# Fitting a minibinder to ribosomal protein uS4

The site on small ribosomal subunit protein uS4 from *Thermobifida fusca* poses a mixed chemical problem. Its strands expose small hydrophobic side chains and backbone groups, while the surrounding loops carry both positive and negative charges. A binder must cover the nonpolar surface without stranding polar groups away from water. All effects described here are judged at the interface of computed structures, and none is measured.

Target sequence: MRYTGPKVRLSRRAGVPLTRKAVKYFEKRPYPPGEHGRRVRRSTSDYAVRQAEKQKLRWYYDLSEKQLARVYENAKKRPGRTGEEMIAELELRLATVLLRAGFAASIYAARQFINHGHITVDGKKVDIPSYQVKPGQIVSVREKSRKLVPFIEAAEGVHADEKIASYLAVSHKDLTIAVVDRPKREQVPVPFDEQLVVEYYAR

Starting 77-residue minibinder: MDEELRRFVRRVQRFLRYINDQRRRAGEPTASLRVEEDGAVTVEPGEMPKESEEELLEQVRERRREVLERIERRRRQ

Computed backbone of the complex, before any changes:
């Protein structure tokens, strides 16, 4: 299903999410030709669709295969739907939180800011882009970094989407984000079907 | 249900206190909160937060009820 809300600017360079065109391309993976048995043919076609969706998710969040597999395993352990829990875990990665809040132009920029020590969580520096921000924690830019051009731009809201995800409270002027809720699937405007990813790993 | 809303409200209040502590140290005017139509909470310039936990909880509850009513109205169309 195509995303019909505010335009999502998707790009594959430097870990920026896939474009709608790239998503559509992966959704059209051909069904294998030939008749062998409906179960076998269906399984092969279903596998290719699941693999394509897994790749879209992996590229969207800039993940290695090992990282995505770990997200799946962690999500399996939580109560609730595994696919929704995978999305919640991915949205709570520190790099993703910065991107969603409009503090960075791309996922790559968000990772760089974190790696270079510009970001704090509850007042302490965190330099791990995959750090899991917990509901209740506060993410901010270190005071001494706020004079740098990327953070002057972030404070002006240059990279902010029209609507910020409602599980975040954001003040651009104060360069501060709070995670106020665990993300629910309907709050995350991503153009893929996470259930197919769950089915890929459950095979 | 009410427990999840209370946690949400407390986290929003903590956020507001955090940014207002920064602003006070810098000599800046404090910020207040606005509860959006979809139940999201945003920061706006202005006065003191108006903020007992119960007052903010009621605002968030009302906004979420309004979202449900809009969904039901749309389904009837």
């Amino acid at each position: 299903m195509r995303y019909t809300g505010p335009k999502v600017r998707l790009s594959r360079r430097a870990g920026v999410p896939l474009t709608r065109k790239a998503v559509k391309y992966f959704e059209k993976r051909p069904y294998p030709p030939g008749e062998h048995g409906r179960r076998v043919r269906r399984s092969t076609s279903d596998y290719a669709v699941r693999q394509a969706e897994k790749q879209k998710l992996r590229w969207y969040y800039d993940l290695s295969e090992k990282q995505l597999a770990r997200v799946y395993e962690n999500a399996k352990k939580r109560p609730g739907r595994t696919g929704e829990e995978m999305i919640a875990e991915l949205e709570l990665r520190l790099a993703t939180v910065l991107l969603r809040a409009g503090f960075a132009a791309s996922i790559y920029a968000a990772r760089q800011f974190i790696n270079h020590g510009h970001i704090t969580v509850d007042g302490k520096k965190v330099d791990i882009p995959s750090y899991q921000v917990k509901p209740g924690q506060i993410v901010s830019v270190r005071e001494k970094s706020r004079k740098l051009v990327p953070f002057i731009e972030a404070a002006e809201g240059v990279h902010a989407d029209e609507k910020i995800a409602s599980y975040l409270a954001v003040s651009h002027k104060d360069l501060t984000i709070a995670v106020v809720d665990r993300p629910k699937r309907e709050q995350v405007p991503v153009p893929f079907d996470e259930q197919l990813v769950v089915e890929y790993y459950a095979r | 249900m009410d427990e999840e809303l209370r946690r949400f409200v407390r986290r929003v209040q903590r956020f507001l206190r955090y940014i207002n502590d920064q602003r006070r140290r810098a000599g800046e005017p404090t910020a207040s909160l606005r509860v959006e139509e979809d139940g999201a909470v945003t920061v706006e310039p202005g006065e003191m937060p108006k903020e007992s936990e119960e007052e903010l909880l009621e605002q968030v509850r009302e906004r979420r009820r309004e979202v449900l009513e809009r969904i039901e109205r749309r389904r009837r169309q």

Each mutant is built from and compared with the reference, the best design so far. Replacements are always in the binder, and target residues are labelled as such.

## 1. F8->H

F8, in the binder's first helix, rests against target V180 and D181. The mutant ranks far worse, and the prediction cannot place it reliably. Histidine is smaller and more polar than phenylalanine and may cover V180 less well, but there are no dependable contacts to confirm this.

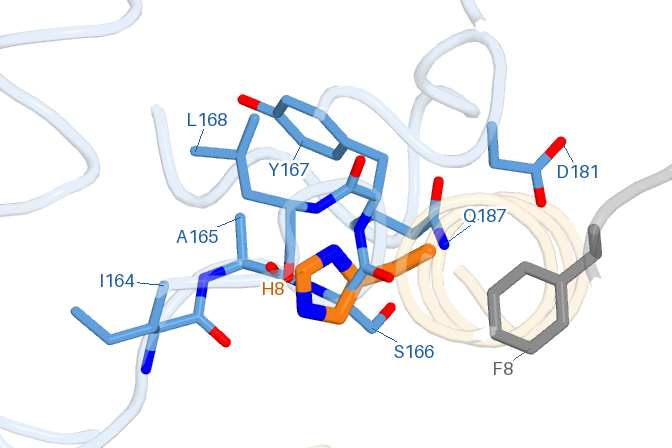
F8->H is overlaid on the reference pose near target S166, L168 and D181, with the old side chain gray, the new one orange and target residues blue. Each close-up shows one of several predicted models, with close polar atoms joined by dashes; the text follows the consensus of the predictions, so the two can differ.

## 2. R11->Q/V43->I

R11, on the first helix, lies along target P135, G136 and V180 and hydrogen-bonds to the V180 backbone. V43, in the second strand, only grazes target V170. The pair underperforms in silico. Q11 loses P135 and the hydrogen bond, I43 merely brushes target V8, and binder R14 leaves target I138. Glutamine's shorter reach may matter, although either replacement could be responsible.

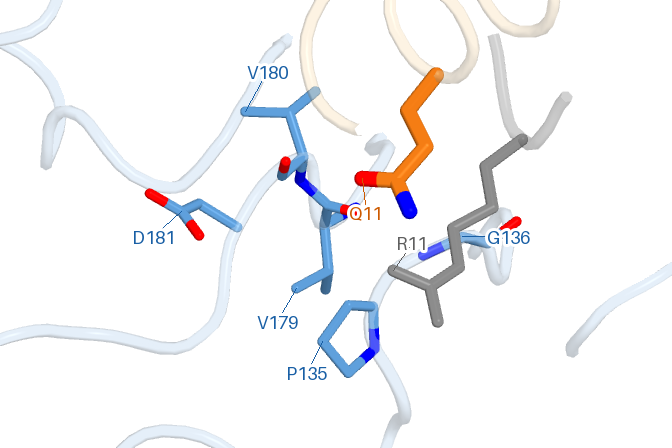
R11->Q is shown beside target P135, G136 and V180.

## 3. R23->Q

R23, late in the first helix, forms a salt bridge with target D174 while sitting near the like-charged target K173. The replacement is predicted to be strongly deleterious, leaving no trustworthy binding geometry. Neutral glutamine removes both attraction and repulsion, so the attraction to D174 is probably the more important.

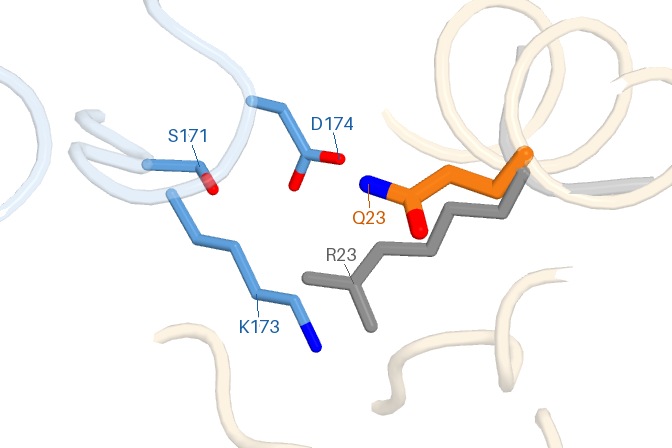
R23->Q is overlaid on the reference pose near target S171, K173 and D174.

## 4. R14->Y/F15->Y

In mid-helix, R14 pairs with target D122, hydrogen-bonds to the target G136 backbone and touches target I138. F15 covers target A169, V170, S171, T176, I177 and A178. This mutant comes out far behind in the prediction, with its placement uncertain. Losing the charge at 14 and pushing a hydroxyl into a largely nonpolar patch at 15 are both plausible costs.

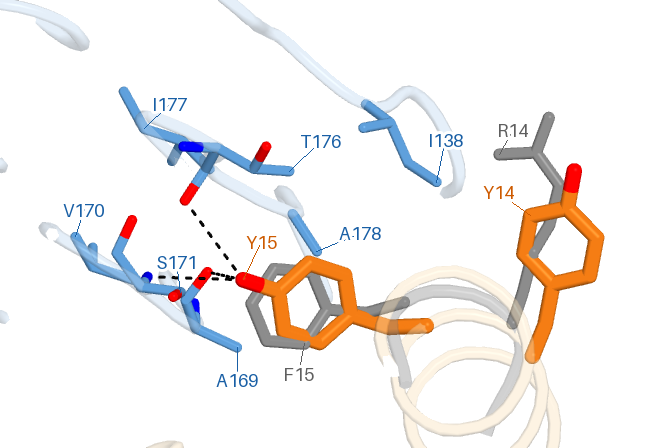
R14->Y/F15->Y is shown with target I138, A169, T176 and A178.

## 5. F8->H/R64->Y

F8 contacts target V180 and D181, and R64, in the second helix, makes only glancing contact with D181. Together the replacements outperform the reference in silico, and the mutant takes its place.

H8 keeps both neighbours and adds a hydrogen bond to D181, which phenylalanine cannot make. Binder V43 gains target S171, while F15 loses target I177. Since F8->H alone ranks far worse, its value evidently depends on the change at 64. Y64 has no consistent target contact in this model, so the contacts leave that dependence unexplained.

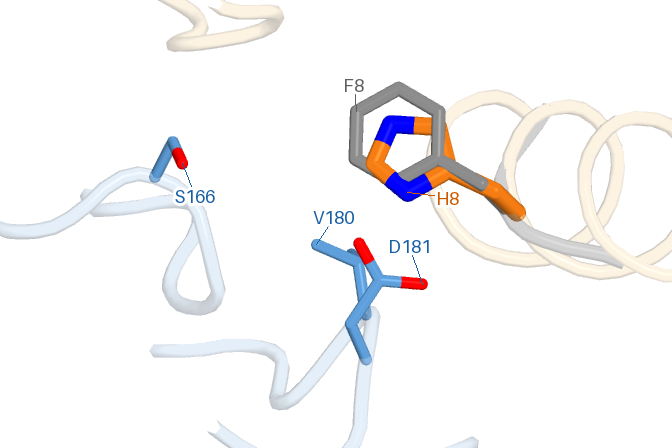
F8->H is shown beside target S166, V180 and D181.

## 6. V12->S/F15->H

V12, on the first helix, touches target V180, and F15 covers the strand surface around target A169 and A178. The mutant ranks far worse and yields no reliable complex. Both replacements make hydrophobic contact positions more polar, probably weakening the predicted association, but their effects cannot be separated.

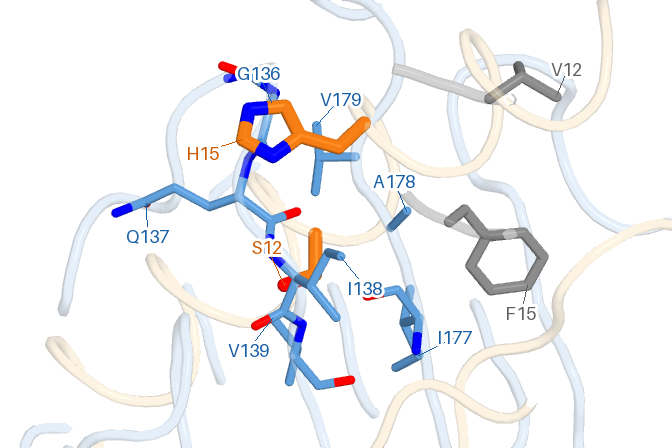
V12->S/F15->H is overlaid on the reference pose near target I138, I177 and A178.

## 7. R23->N/E28->D

R23 bridges to target D174. E28, in the following loop, pairs with target K173 but lies near the like-charged D174. The combination underperforms badly in silico. The binder shifts, N23 hydrogen-bonds to K173, and D28 retains a salt bridge to that lysine. As with glutamine at 23, the missing charge pair with D174 is a likely cause, though D28 may contribute.

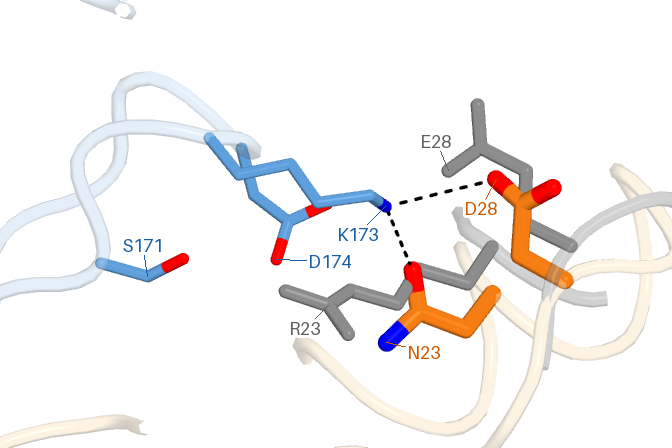
R23->N/E28->D is shown with target S171, K173 and D174.

## 8. D38->W/V41->W

Loop residue D38 forms a salt bridge with target K163, and V41, in the second strand, touches target A169. The pair is predicted to be roughly neutral, so the reference stays. W38 leans on K163 and hydrogen-bonds to the target I164 backbone, while W41 finds no lasting partner. Binder F15 and I71 gain target I177 and E186, respectively, and I19 loses target S171. Gains and losses may simply cancel.

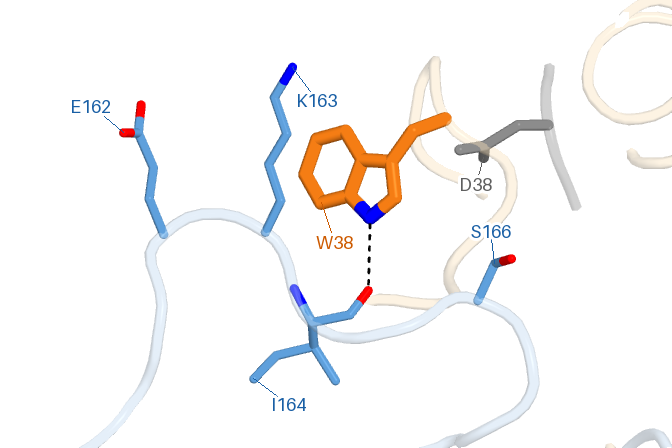
D38->W is shown beside target K163, I164 and S166.

## 9. Y18->R

Y18, on the first helix, lies against target I138 and T176. With arginine there, the design falls far behind in the prediction and has no well-defined pose. A flexible, charged side chain is probably a poor substitute for a flat ring over these branched residues.

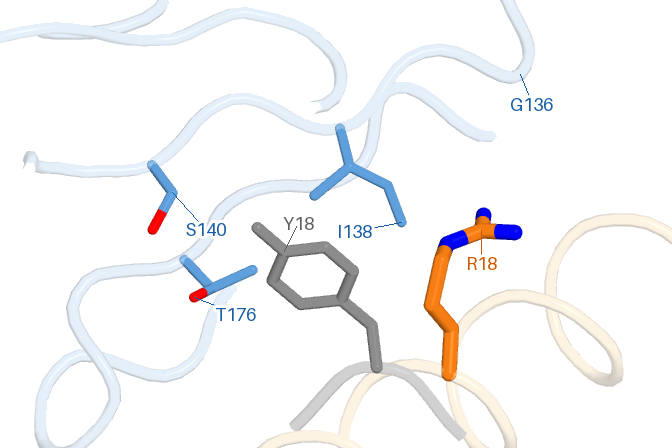
Y18->R is overlaid on the reference pose near target I138 and T176.

## 10. F15->L

F15 spans target A169, V170, S171, T176 and A178. Leucine is predicted to be beneficial, and this mutant becomes the reference.

L15 touches only A169, T176 and A178. However, binder V41 and V43 now form backbone-to-backbone hydrogen bonds with target V170, and the V43 backbone also bonds to target S171. The smaller hydrophobe may leave room for the binder's strand to pair with the target's. That appears to outweigh losing binder I19's contact with S171 and binder Q22's hydrogen bonds to target R146 and T176. A residue can thus improve a design while touching less of the target itself.

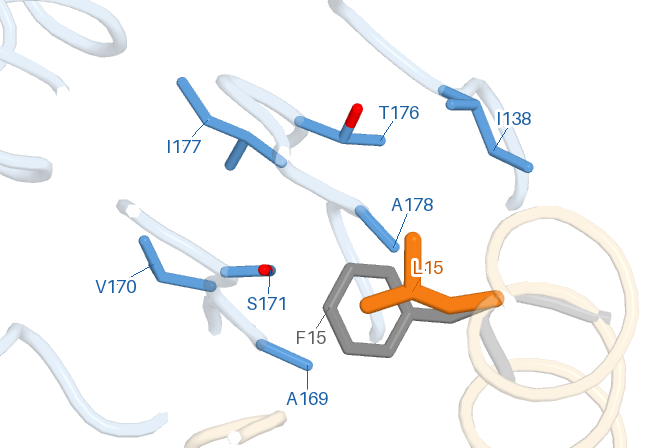
F15->L is shown with target A169, V170, S171, T176 and A178.

## 11. R11->Y

R11 runs along target P135, G136 and V180, with a hydrogen bond to the V180 backbone. The mutant ranks about level with the reference and is not carried forward. Y11 keeps the same neighbours without the hydrogen bond, while binder H8 leaves target D181 and bonds to the V180 backbone instead. Covering this surface may matter more than charge, consistent with the shorter glutamine's loss of P135.

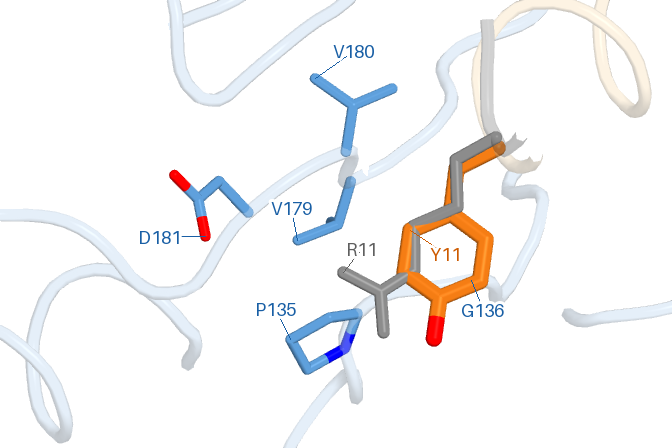
R11->Y is shown beside target P135, G136, V180 and D181.

## 12. L15->F/Q22->R

L15 sits on target A169, T176 and A178, while Q22, farther along the helix, now has no persistent target partner. The mutant comes out behind in the prediction. F15 regains its broad footprint, but the bond from binder V43 to target S171 disappears. R22 forms salt bridges with target E143 and D174 while pressing against the like-charged target R146. Crowding by the ring, charge repulsion or both could be responsible.

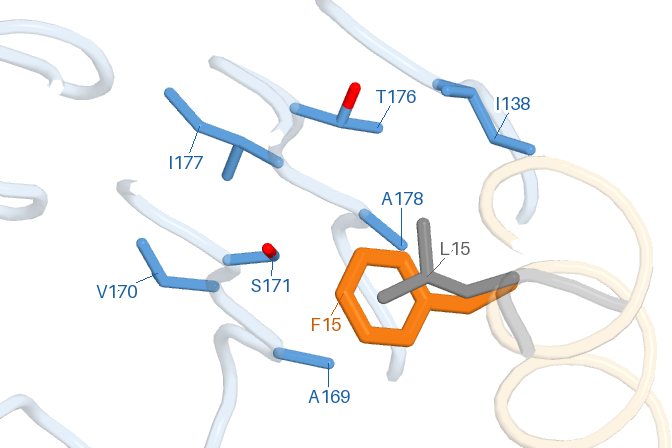
L15->F is shown with target A169, V170, S171 and A178.

## 13. Y18->D/R75->F

Y18 covers target I138 and T176, and R75, near the end of the second helix, forms salt bridges with target E84 and E186. These replacements are predicted to be highly deleterious, and no convincing arrangement emerges. Aspartate puts charge on a nonpolar contact, as arginine does in mutant 9, while phenylalanine cannot pair with the glutamates. Either might suffice.

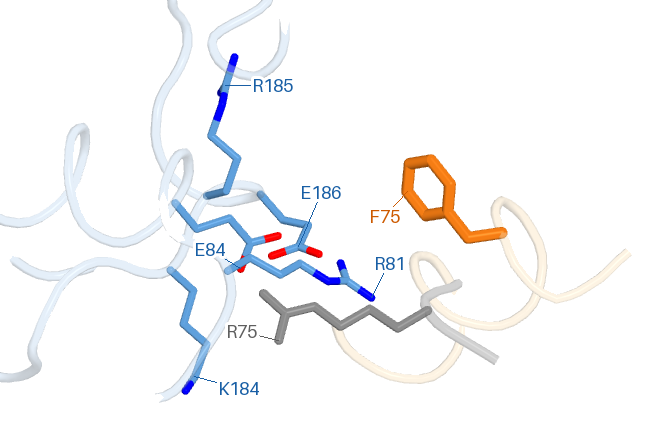
R75->F is overlaid on the reference pose near target E84 and E186.

## 14. L15->E

L15 contacts target A169, T176 and A178. Glutamate ranks far worse, leaving the binder's position unresolved. The likely reason is the cost of removing a carboxylate from water on a patch with no positive partner.

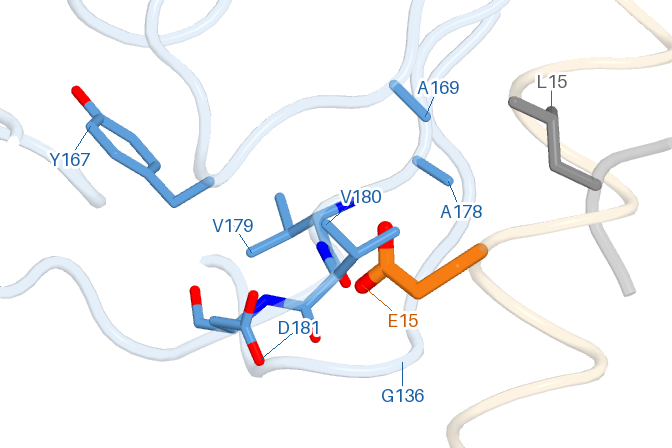
L15->E is overlaid on the reference pose near target A169 and A178.

## 15. H8->Y/R75->Y

H8 touches target V180 and hydrogen-bonds to target D181, while R75 pairs with target E84 and E186. The mutant underperforms in silico. Y8 keeps only V180, and Y75 has no stable contact. The binder shifts, restoring Q22's bonds to target R146 and T176 but pulling V12, A40 and V41 off target V180, S166 and A169, respectively. Lost polar anchors at either position may explain the movement.

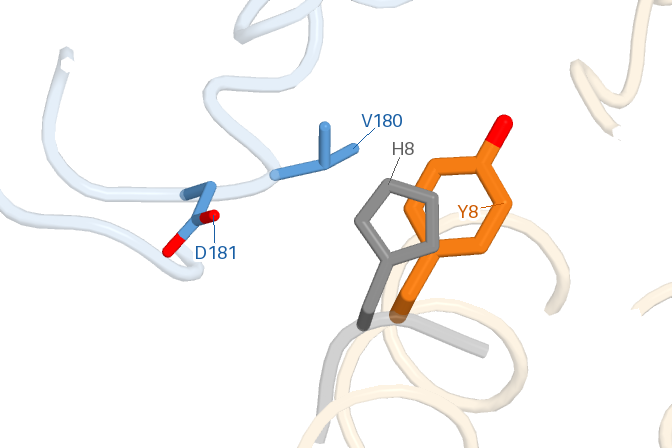
H8->Y is shown beside target V180 and D181.

## What the target asks of a binder

The best design is mutant 10, which carries F8->H/F15->L/R64->Y and ranks far better than the start, with a confidently predicted interface.

Final sequence: MDEELRRHVRRVQRLLRYINDQRRRAGEPTASLRVEEDGAVTVEPGEMPKESEEELLEQVRERYREVLERIERRRRQ

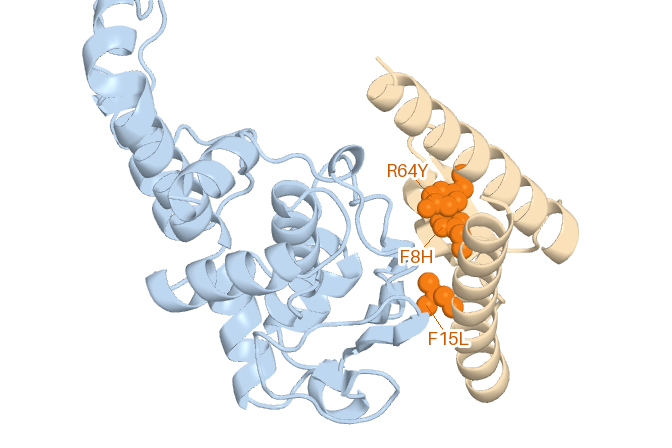
The final complex is shown with the target pale blue, the binder pale orange and side chains that differ from the start as orange spheres.

The predictions favor a nonpolar face on the first helix, with V12 on target V180, Y18 on target I138 and T176, and a compact hydrophobe at 15 over target A169, T176 and A178. Leucine suits 15 better than phenylalanine, apparently because it lets binder V41 and V43 pair with the target V170 backbone. Position 11 accepts arginine or tyrosine, both large enough to reach target P135.

Around this core, the models favor polar partners for the target's acids: R23 for D174, R75 for E84 and E186, and H8 together with Y64, both of which hydrogen-bond to D181 in the final model. The evidence for R75 comes only from double mutants.

The predictions argue against charge at 15 or 18, a neutral amide at 23, and histidine at 8 without the accompanying change at 64. Paired replacements also suggest caution with polar side chains at 12 and 15.